# A nanobody against a Trichomonas actin-binding protein

The target is a cofilin/tropomyosin-type actin-binding protein from Trichomonas vaginalis.

Target sequence: MSDCSDPAIREAYEEVRKDDIDTNWLLITYAEGSDKVWTLVGKGNGGLDELKEHLNENFRGFGYLRCTTGDELSVRSKFVFITFCGDKVRLIHRTKLTVHKADVIRVIEQISISVDVSHVNDLTMEDINARLNKAGGAHYTN

Starting nanobody (VHH), numbered sequentially: QVQLQESGGGLVQPGGSLRLSCAASGTTRGFRSAGWYRQAPGKERELVASIYSTKSIYYAESVEGRFTISRDNVKNTLYLQMNSLKPEDTAMYYCRDYTITSWGQGTQVTVSS

Here is the predicted structure of the unmutated complex.
């Protein structure tokens, strides 16, 4: 069980979720010296490219991104939950990340799709858009 | 509200050194995850160095070995020590606290003979 109670994380989440605030991404990782406490790495309004500046092969954590799908007649915000675990992260830490995801999504609740990546170059808007287009109706057919 | 103010820029000869400072006001928490960016005329702003709450440090390949990022959270100040400066380092330098979305005004570094 991990601790995702830092108010900075919930505050960043609310900023990203709201469509009237420019903030469109946040990134979290484990606090220094811990594999149980989450801390905010950063947030911003520069989209996925800005978020990716903070990722590398040793990074493990979660991102949350607001992006827009639709056409000229209908524009909607969609929310992407990103699990990033660099390929130099040892297996035991990768396993803990997977288990601790449940604690994080209790705080970051509004998710349209989830993506799991191990390489910064695999995290692209082309892939995200393709997944969002496929997932758009599936959420309502349970 | 947290406000950031860069200082320490100036004109320096190639091979010289400068130390940039970024003072944070409106908080006593200090810098946690933060970094330095630069923008040369006609170019995109680029990340130069980051220091994270995990103590991880990143440097762009073009500055590694010459620049050192550090912080003093008693003074609420982020530093960039720039050694062996080259004309290619000429740019406006900005600091950023990654927990806020705003940018500072920047400080100009000019490396020329």
């Amino acid at each position: 069980m991990s601790d995702c109670s830092d108010p900075a994380i919930r505050e960043a989440y609310e900023e990203v979720r709201k469509d009237d605030i420019d903030t469109n991404w946040l990134l979290i990782t484990y606090a220094e010296g811990s594999d149980k406490v989450w801390t905010l790495v950063g947030k911003g309004n520069g989209g996925l490219d800005e978020l990716k500046e903070h990722l590398n092969e040793n990074f493990r954590g979660f991102g949350y991104l607001r992006c827009t799908t639709g056409d000229e007649l209908s524009v909607r915000s969609k929310f992407v939950f990103i699990t990033f675990c660099g390929d130099k992260v040892r297996l035991i830490h990768r396993t803990k990340l997977t288990v601790h995801k449940a604690d994080v999504i209790r705080v970051i609740e509004q998710i349209s799709i989830s993506v799991d990546v191990s390489h910064v170059n695999d995290l692209t808007m082309e892939d995200i858009n393709a997944r969002l287009n496929k997932a758009g109706g599936a959420h309502y057919t349970n | 509200q947290v406000q950031l103010q860069e200082s320490g820029g100036g004109l320096v000869q190639p091979g010289g050194s400068l130390r940039l400072s970024c003072a944070a006001s409106g908080t006593t928490r200090g810098f946690r995850s933060a970094g330095w960016y630069r923008q040369a005329p006609g170019k995109e702003r680029e990340l130069v160095a980051s220091i994270y709450s995990t103590k991880s440090i990143y440097y762009a390949e073009s500055v590694e070995g010459r620049f050192t990022i550090s912080r003093d959270n008693v003074k609420n100040t982020l530093y960039l020590q720039m050694n062996s400066l080259k004309p290619e380092d000429t740019a406006m330098y900005y600091c950023r606290d990654y927990t806020i979305t705003s940018w500072g005004q920047g400080t100009q570094v000019t490396v020329s003979s």

All structures and changes in binding described here are computational predictions, and none has been measured.

## CDR2 and the target's strands

The first variant is Thr54Ile. Thr54, in the binder's CDR2, only grazes the target's Thr29, Tyr30 and Glu32. The replacement is predicted to be damaging, and the starting sequence remains the working design. With isoleucine, the model cannot place the nanobody reliably. Both residues branch at the beta carbon, but isoleucine is larger and lacks the hydroxyl, so extra bulk or lost polarity may be responsible.

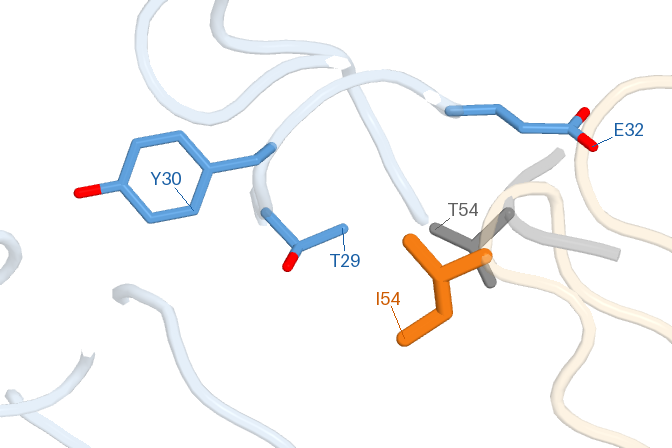
Thr54Ile near target Thr29, Tyr30 and Glu32, with the old side chain gray, the new one orange and target residues blue. Only one of the repeated predictions is pictured each time, with dashes for its possible hydrogen bonds; the text counts only contacts that most of the models share.

Next door, Ser53Val replaces a serine that lightly brushes the target's Glu32 and Thr39. The modelled interaction gets stronger, and Val53 enters the working design. The valine packs against Thr39, on a target strand, while the binder's Ser33 gains a hydrogen bond to the backbone of target Val41. A compact nonpolar side chain probably fills space that serine leaves open and helps seat the neighboring loop.

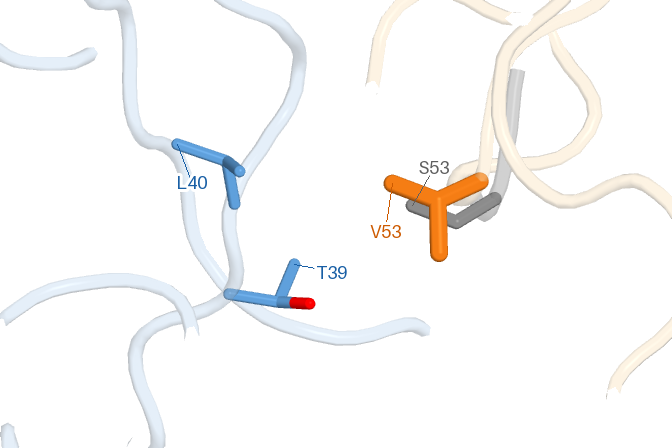
Ser53Val with target Thr39 and Leu40.

Tyr52Trp alters a more deeply engaged CDR2 residue. Tyr52 lies against the target's Val41 and His54 and hydrogen-bonds to that histidine, linking a strand and a helix. Tryptophan is computed to be strongly unfavorable, so tyrosine stays. No dependable binding pose emerges for the variant. The larger ring system may not fit here, and it cannot put a hydrogen-bonding group where tyrosine holds its hydroxyl.

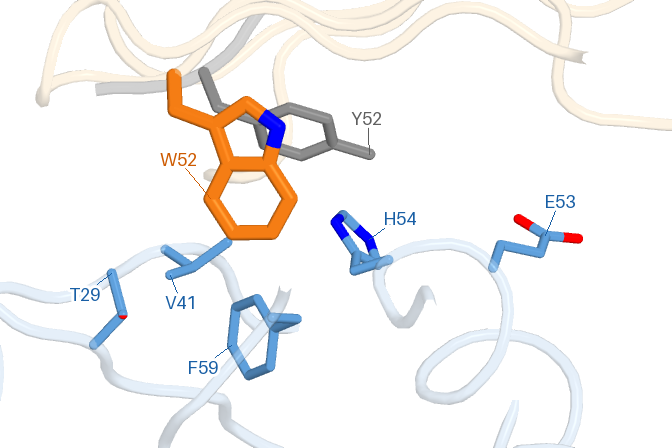
Tyr52Trp with target Thr29, Val41, Glu53, His54 and Phe59.

## Side chains around the target's His54

In CDR3, Tyr98Phe removes a hydroxyl. Tyr98 packs against target His54, and its backbone hydrogen-bonds to the backbone of target Lys43. The replacement is predicted to be tolerated, with no clear gain, and is not adopted. Phenylalanine keeps both interactions, which suggests that the hydroxyl contributes little. Elsewhere, the binder's Thr99 settles against target Leu40 while Ser33 loses its bond to Val41.

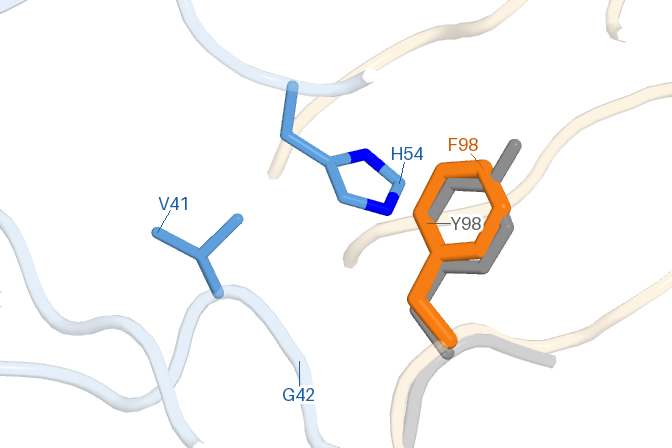
Tyr98Phe with target Val41, Gly42 and His54.

Tyr52Leu puts an aliphatic side chain in place of the ring that contacts target Val41 and hydrogen-bonds to His54. This is expected to reduce affinity sharply, and the working design keeps Tyr52. The model again finds no convincing arrangement of the two proteins. Hydrophobicity alone appears insufficient, since leucine lacks tyrosine's reach, flat face and hydroxyl.

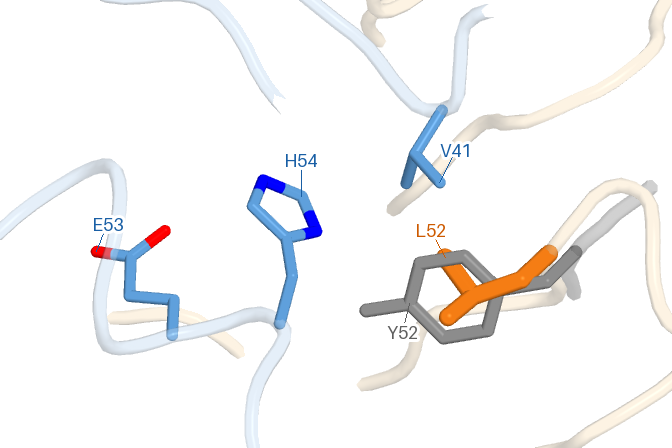
Tyr52Leu with target Val41, Glu53 and His54.

Tyr98Met places a flexible, unbranched chain where the tyrosine meets target His54 and pairs with the Lys43 backbone. The modelled interaction gets much weaker, and the variant is set aside. Its position on the target is uncertain. Methionine has the same backbone groups as tyrosine, so the difficulty presumably comes from its side chain, which may be too mobile to hold this part of CDR3 in place.

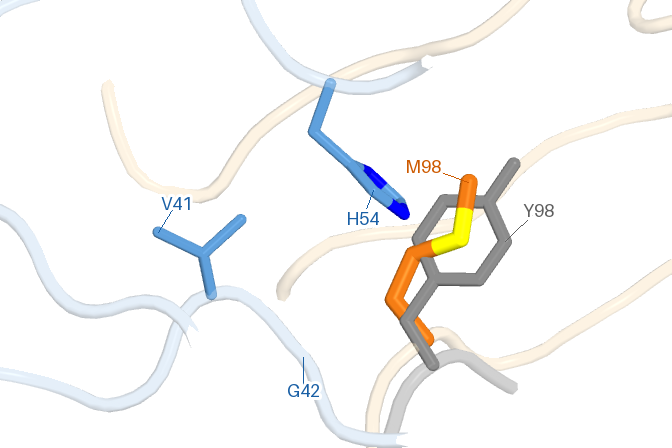
Tyr98Met with target Val41, Gly42 and His54.

## Contacts along the Thr39 to Gly44 strand

Thr101Asp introduces a negative charge in CDR3, where the threonine currently rests on target Gly44. The change is predicted to be advantageous and is carried forward alongside Val53. Asp101 packs against both Lys43 and Gly44. A carboxylate near a lysine may be electrostatically helpful, although no salt bridge appears in the model.

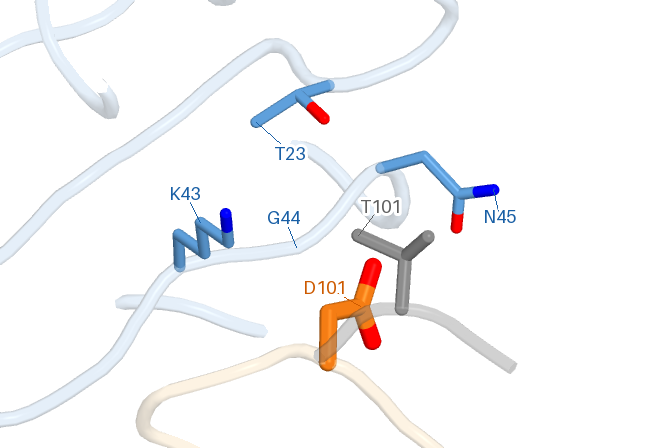
Thr101Asp with target Thr23, Lys43, Gly44 and Asn45.

Back in CDR2, Tyr52Ser keeps a hydroxyl but removes the ring that lies on target Val41 and His54. The result is computed to be highly unfavorable, and Tyr52 is retained. The model offers no trustworthy pose. Serine is probably too short either to cover Val41 or to reach the histidine. Taken with tryptophan and leucine, this suggests that the site needs tyrosine's particular combination of shape and hydrogen bonding.

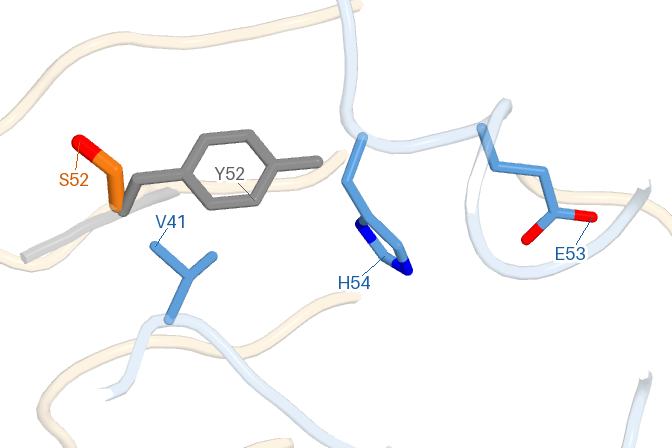
Tyr52Ser, laid onto the earlier design's pose, with target Val41, Glu53 and His54.

Thr99Arg brings a long, positive side chain to a CDR3 position that makes only glancing contact with target Leu40, Val41, Gly42 and Lys43. It is predicted to be severely damaging and is dropped. Yet Arg99 forms a salt bridge with target Asp6, hydrogen-bonds to Thr39 and the backbone of Leu40, and packs on Leu40. These contacts do not explain the loss. Immobilizing arginine and stripping away its water may cost more than they return, a reminder that added contacts need not improve a design.

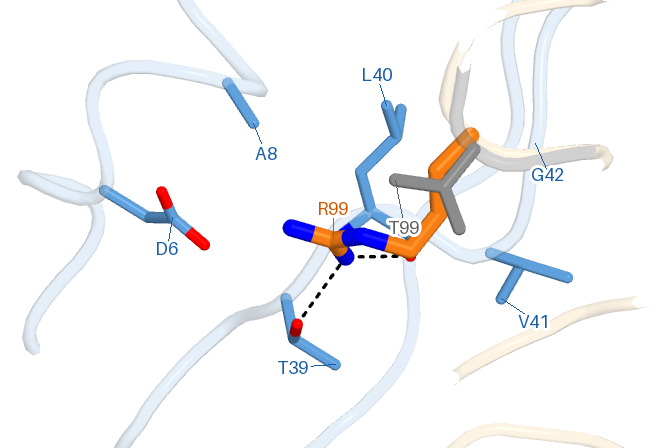
Thr99Arg with target Asp6, Ala8, Thr39, Leu40, Val41 and Gly42.

Tyr98Phe now appears in a working design that contains Asp101, with Tyr98 still touching target His54 and bonding to the Lys43 backbone. Predicted affinity is essentially unchanged, and tyrosine remains. Phenylalanine preserves the same interactions as before, so the hydroxyl looks dispensable in both backgrounds.

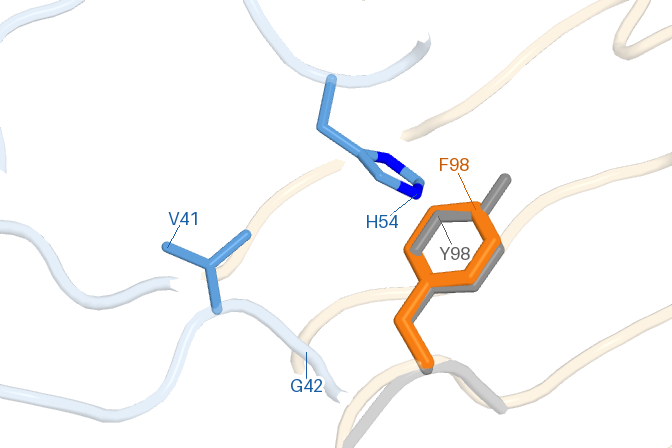
Tyr98Phe in the Asp101 background, with target Val41, Gly42 and His54.

## Lightly touching positions in CDR2 and CDR3

Thr54Gly removes the CDR2 side chain that skims target Thr29 and Tyr30. The modelled interaction gets weaker, so Thr54 is kept. Glycine makes no persistent contact with the target and may leave the loop too flexible. Since isoleucine also fares worse, threonine's modest size and polarity may suit the local shape of CDR2, despite its slight contact.

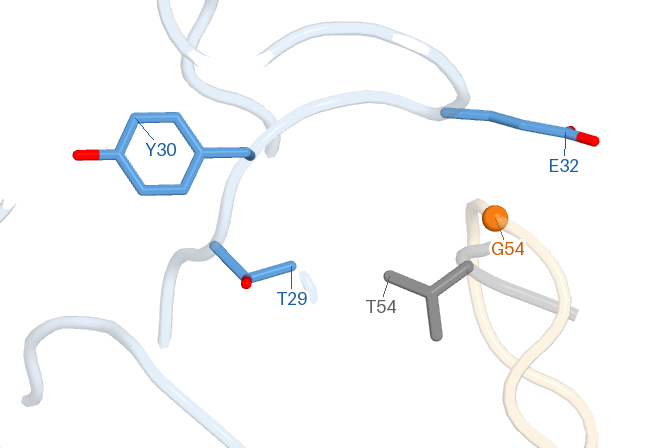
Thr54Gly with target Thr29, Tyr30 and Glu32.

With Thr99Tyr, an aromatic ring replaces the threonine that sits loosely along target Leu40 to Lys43. The replacement is expected to reduce affinity, though less drastically than arginine, and it is not taken up. Tyr99 packs against Leu40 and reaches Ala8 in a target helix. Both larger residues thus gain contacts yet do worse, perhaps because bulk here disturbs how CDR3 lies along the strand.

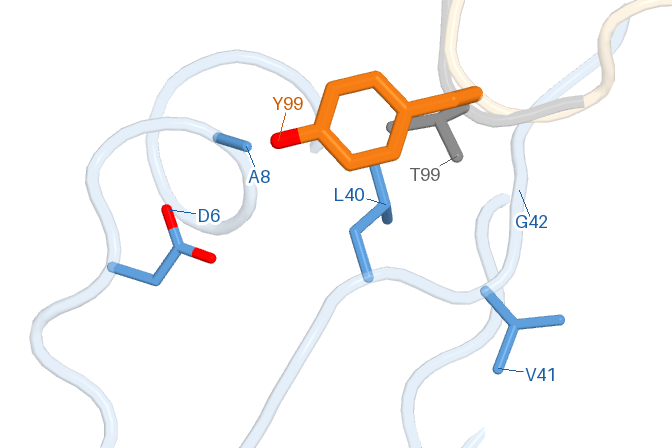
Thr99Tyr with target Asp6, Ala8, Leu40, Val41 and Gly42.

Ile100Thr makes the next CDR3 residue smaller and more polar. The isoleucine has only marginal contact with target Lys43. Threonine is computed to be favorable and joins Val53 and Asp101 in the working design. Its contact with Lys43 is just as slight, so the interface offers no direct explanation. A polar side chain may simply be more comfortable in a position that the target hardly covers.

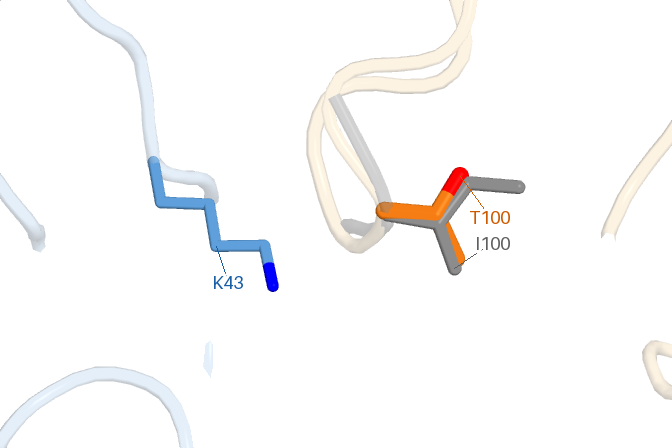
Ile100Thr with target Lys43.

## CDR3 between the strand and the helix

Tyr98Leu substitutes a branched aliphatic side chain for the ring that rests on target His54, at the residue whose backbone pairs with Lys43. The replacement is expected to enhance affinity, and Leu98 is adopted. Leucine preserves the packing and the backbone bond, although the binder's framework Tyr37 loses its hydrogen bond to target Glu53.

An aromatic ring therefore seems unnecessary at this position. Leucine may fit compactly while offering more shape than flexible methionine. That inference is tentative, because the contacts do not reveal the gain and methionine was tested before Thr100 and Asp101 were present.

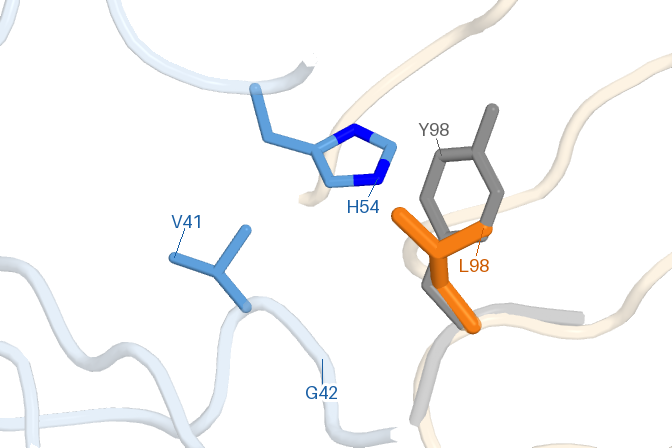
Tyr98Leu with target Val41, Gly42 and His54.

Arg96Gln exchanges a positive CDR3 side chain for a shorter, neutral one. Arg96 forms a salt bridge with target Glu50, in a helix, and a hydrogen bond to the backbone of Lys43. The modelled interaction becomes far weaker, and arginine stays. No reliable complex is predicted with glutamine, which can donate hydrogen bonds but probably lacks the charge and length to connect these two target residues.

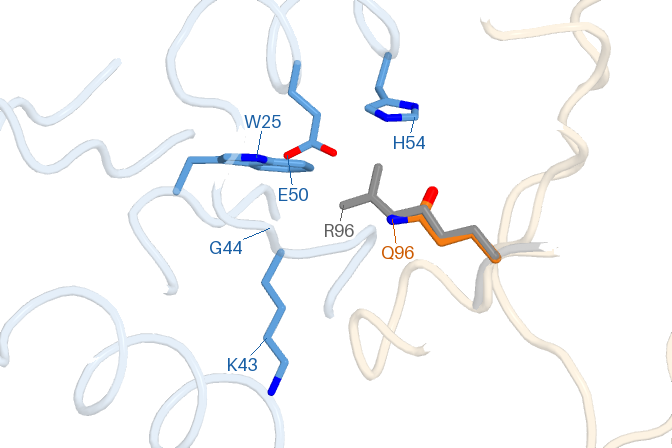
Arg96Gln with target Trp25, Lys43, Gly44, Glu50 and His54.

## The interface as a whole

The best design is Ser53Val/Tyr98Leu/Ile100Thr/Thr101Asp. It is predicted to bind much more strongly than the starting nanobody, and its interface is modelled with confidence.

Final sequence: QVQLQESGGGLVQPGGSLRLSCAASGTTRGFRSAGWYRQAPGKERELVASIYVTKSIYYAESVEGRFTISRDNVKNTLYLQMNSLKPEDTAMYYCRDLTTDSWGQGTQVTVSS

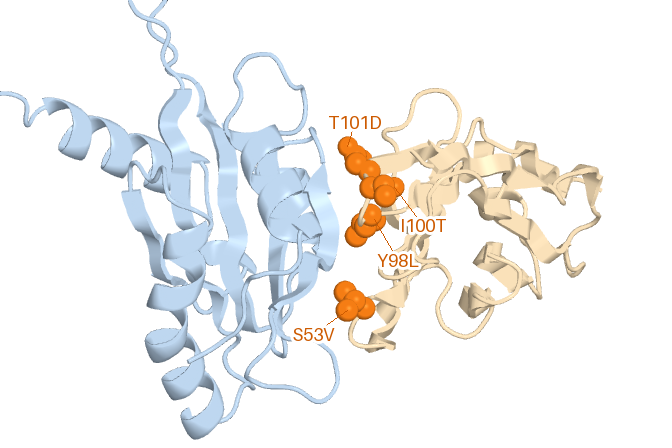
The whole final complex, with the target pale blue, the binder pale orange and the side chains that differ from the start as orange spheres.

The predictions favor a binder that follows the target's Thr39 to Gly44 strand while also engaging the helix bearing Glu50, Glu53 and His54. The binder's Tyr52 and Arg96 appear to anchor this arrangement: the first supplies a ring and hydroxyl at Val41 and His54, the second a long, positive side chain between Glu50 and the Lys43 backbone. Position 98 pairs with that backbone too and favors leucine against His54, with tyrosine or phenylalanine also workable.

Around these anchors, the model prefers compact side chains in the binder: nonpolar valine at 53 against target Thr39, acidic aspartate at 101 beside Lys43 and Gly44, and threonine at 54, 99 and 100. Further support, not tested by replacement, comes from the binder's Arg32 and Ser33 hydrogen-bonding to Thr39 and the Val41 backbone, Leu47 packing on Glu53, and Lys55 forming a salt bridge with Glu32.

The predictions argue against replacing Tyr52, neutralizing Arg96, using methionine at 98, or putting isoleucine or glycine at 54. They also disfavor large side chains at 99, even ones that reach more of the target.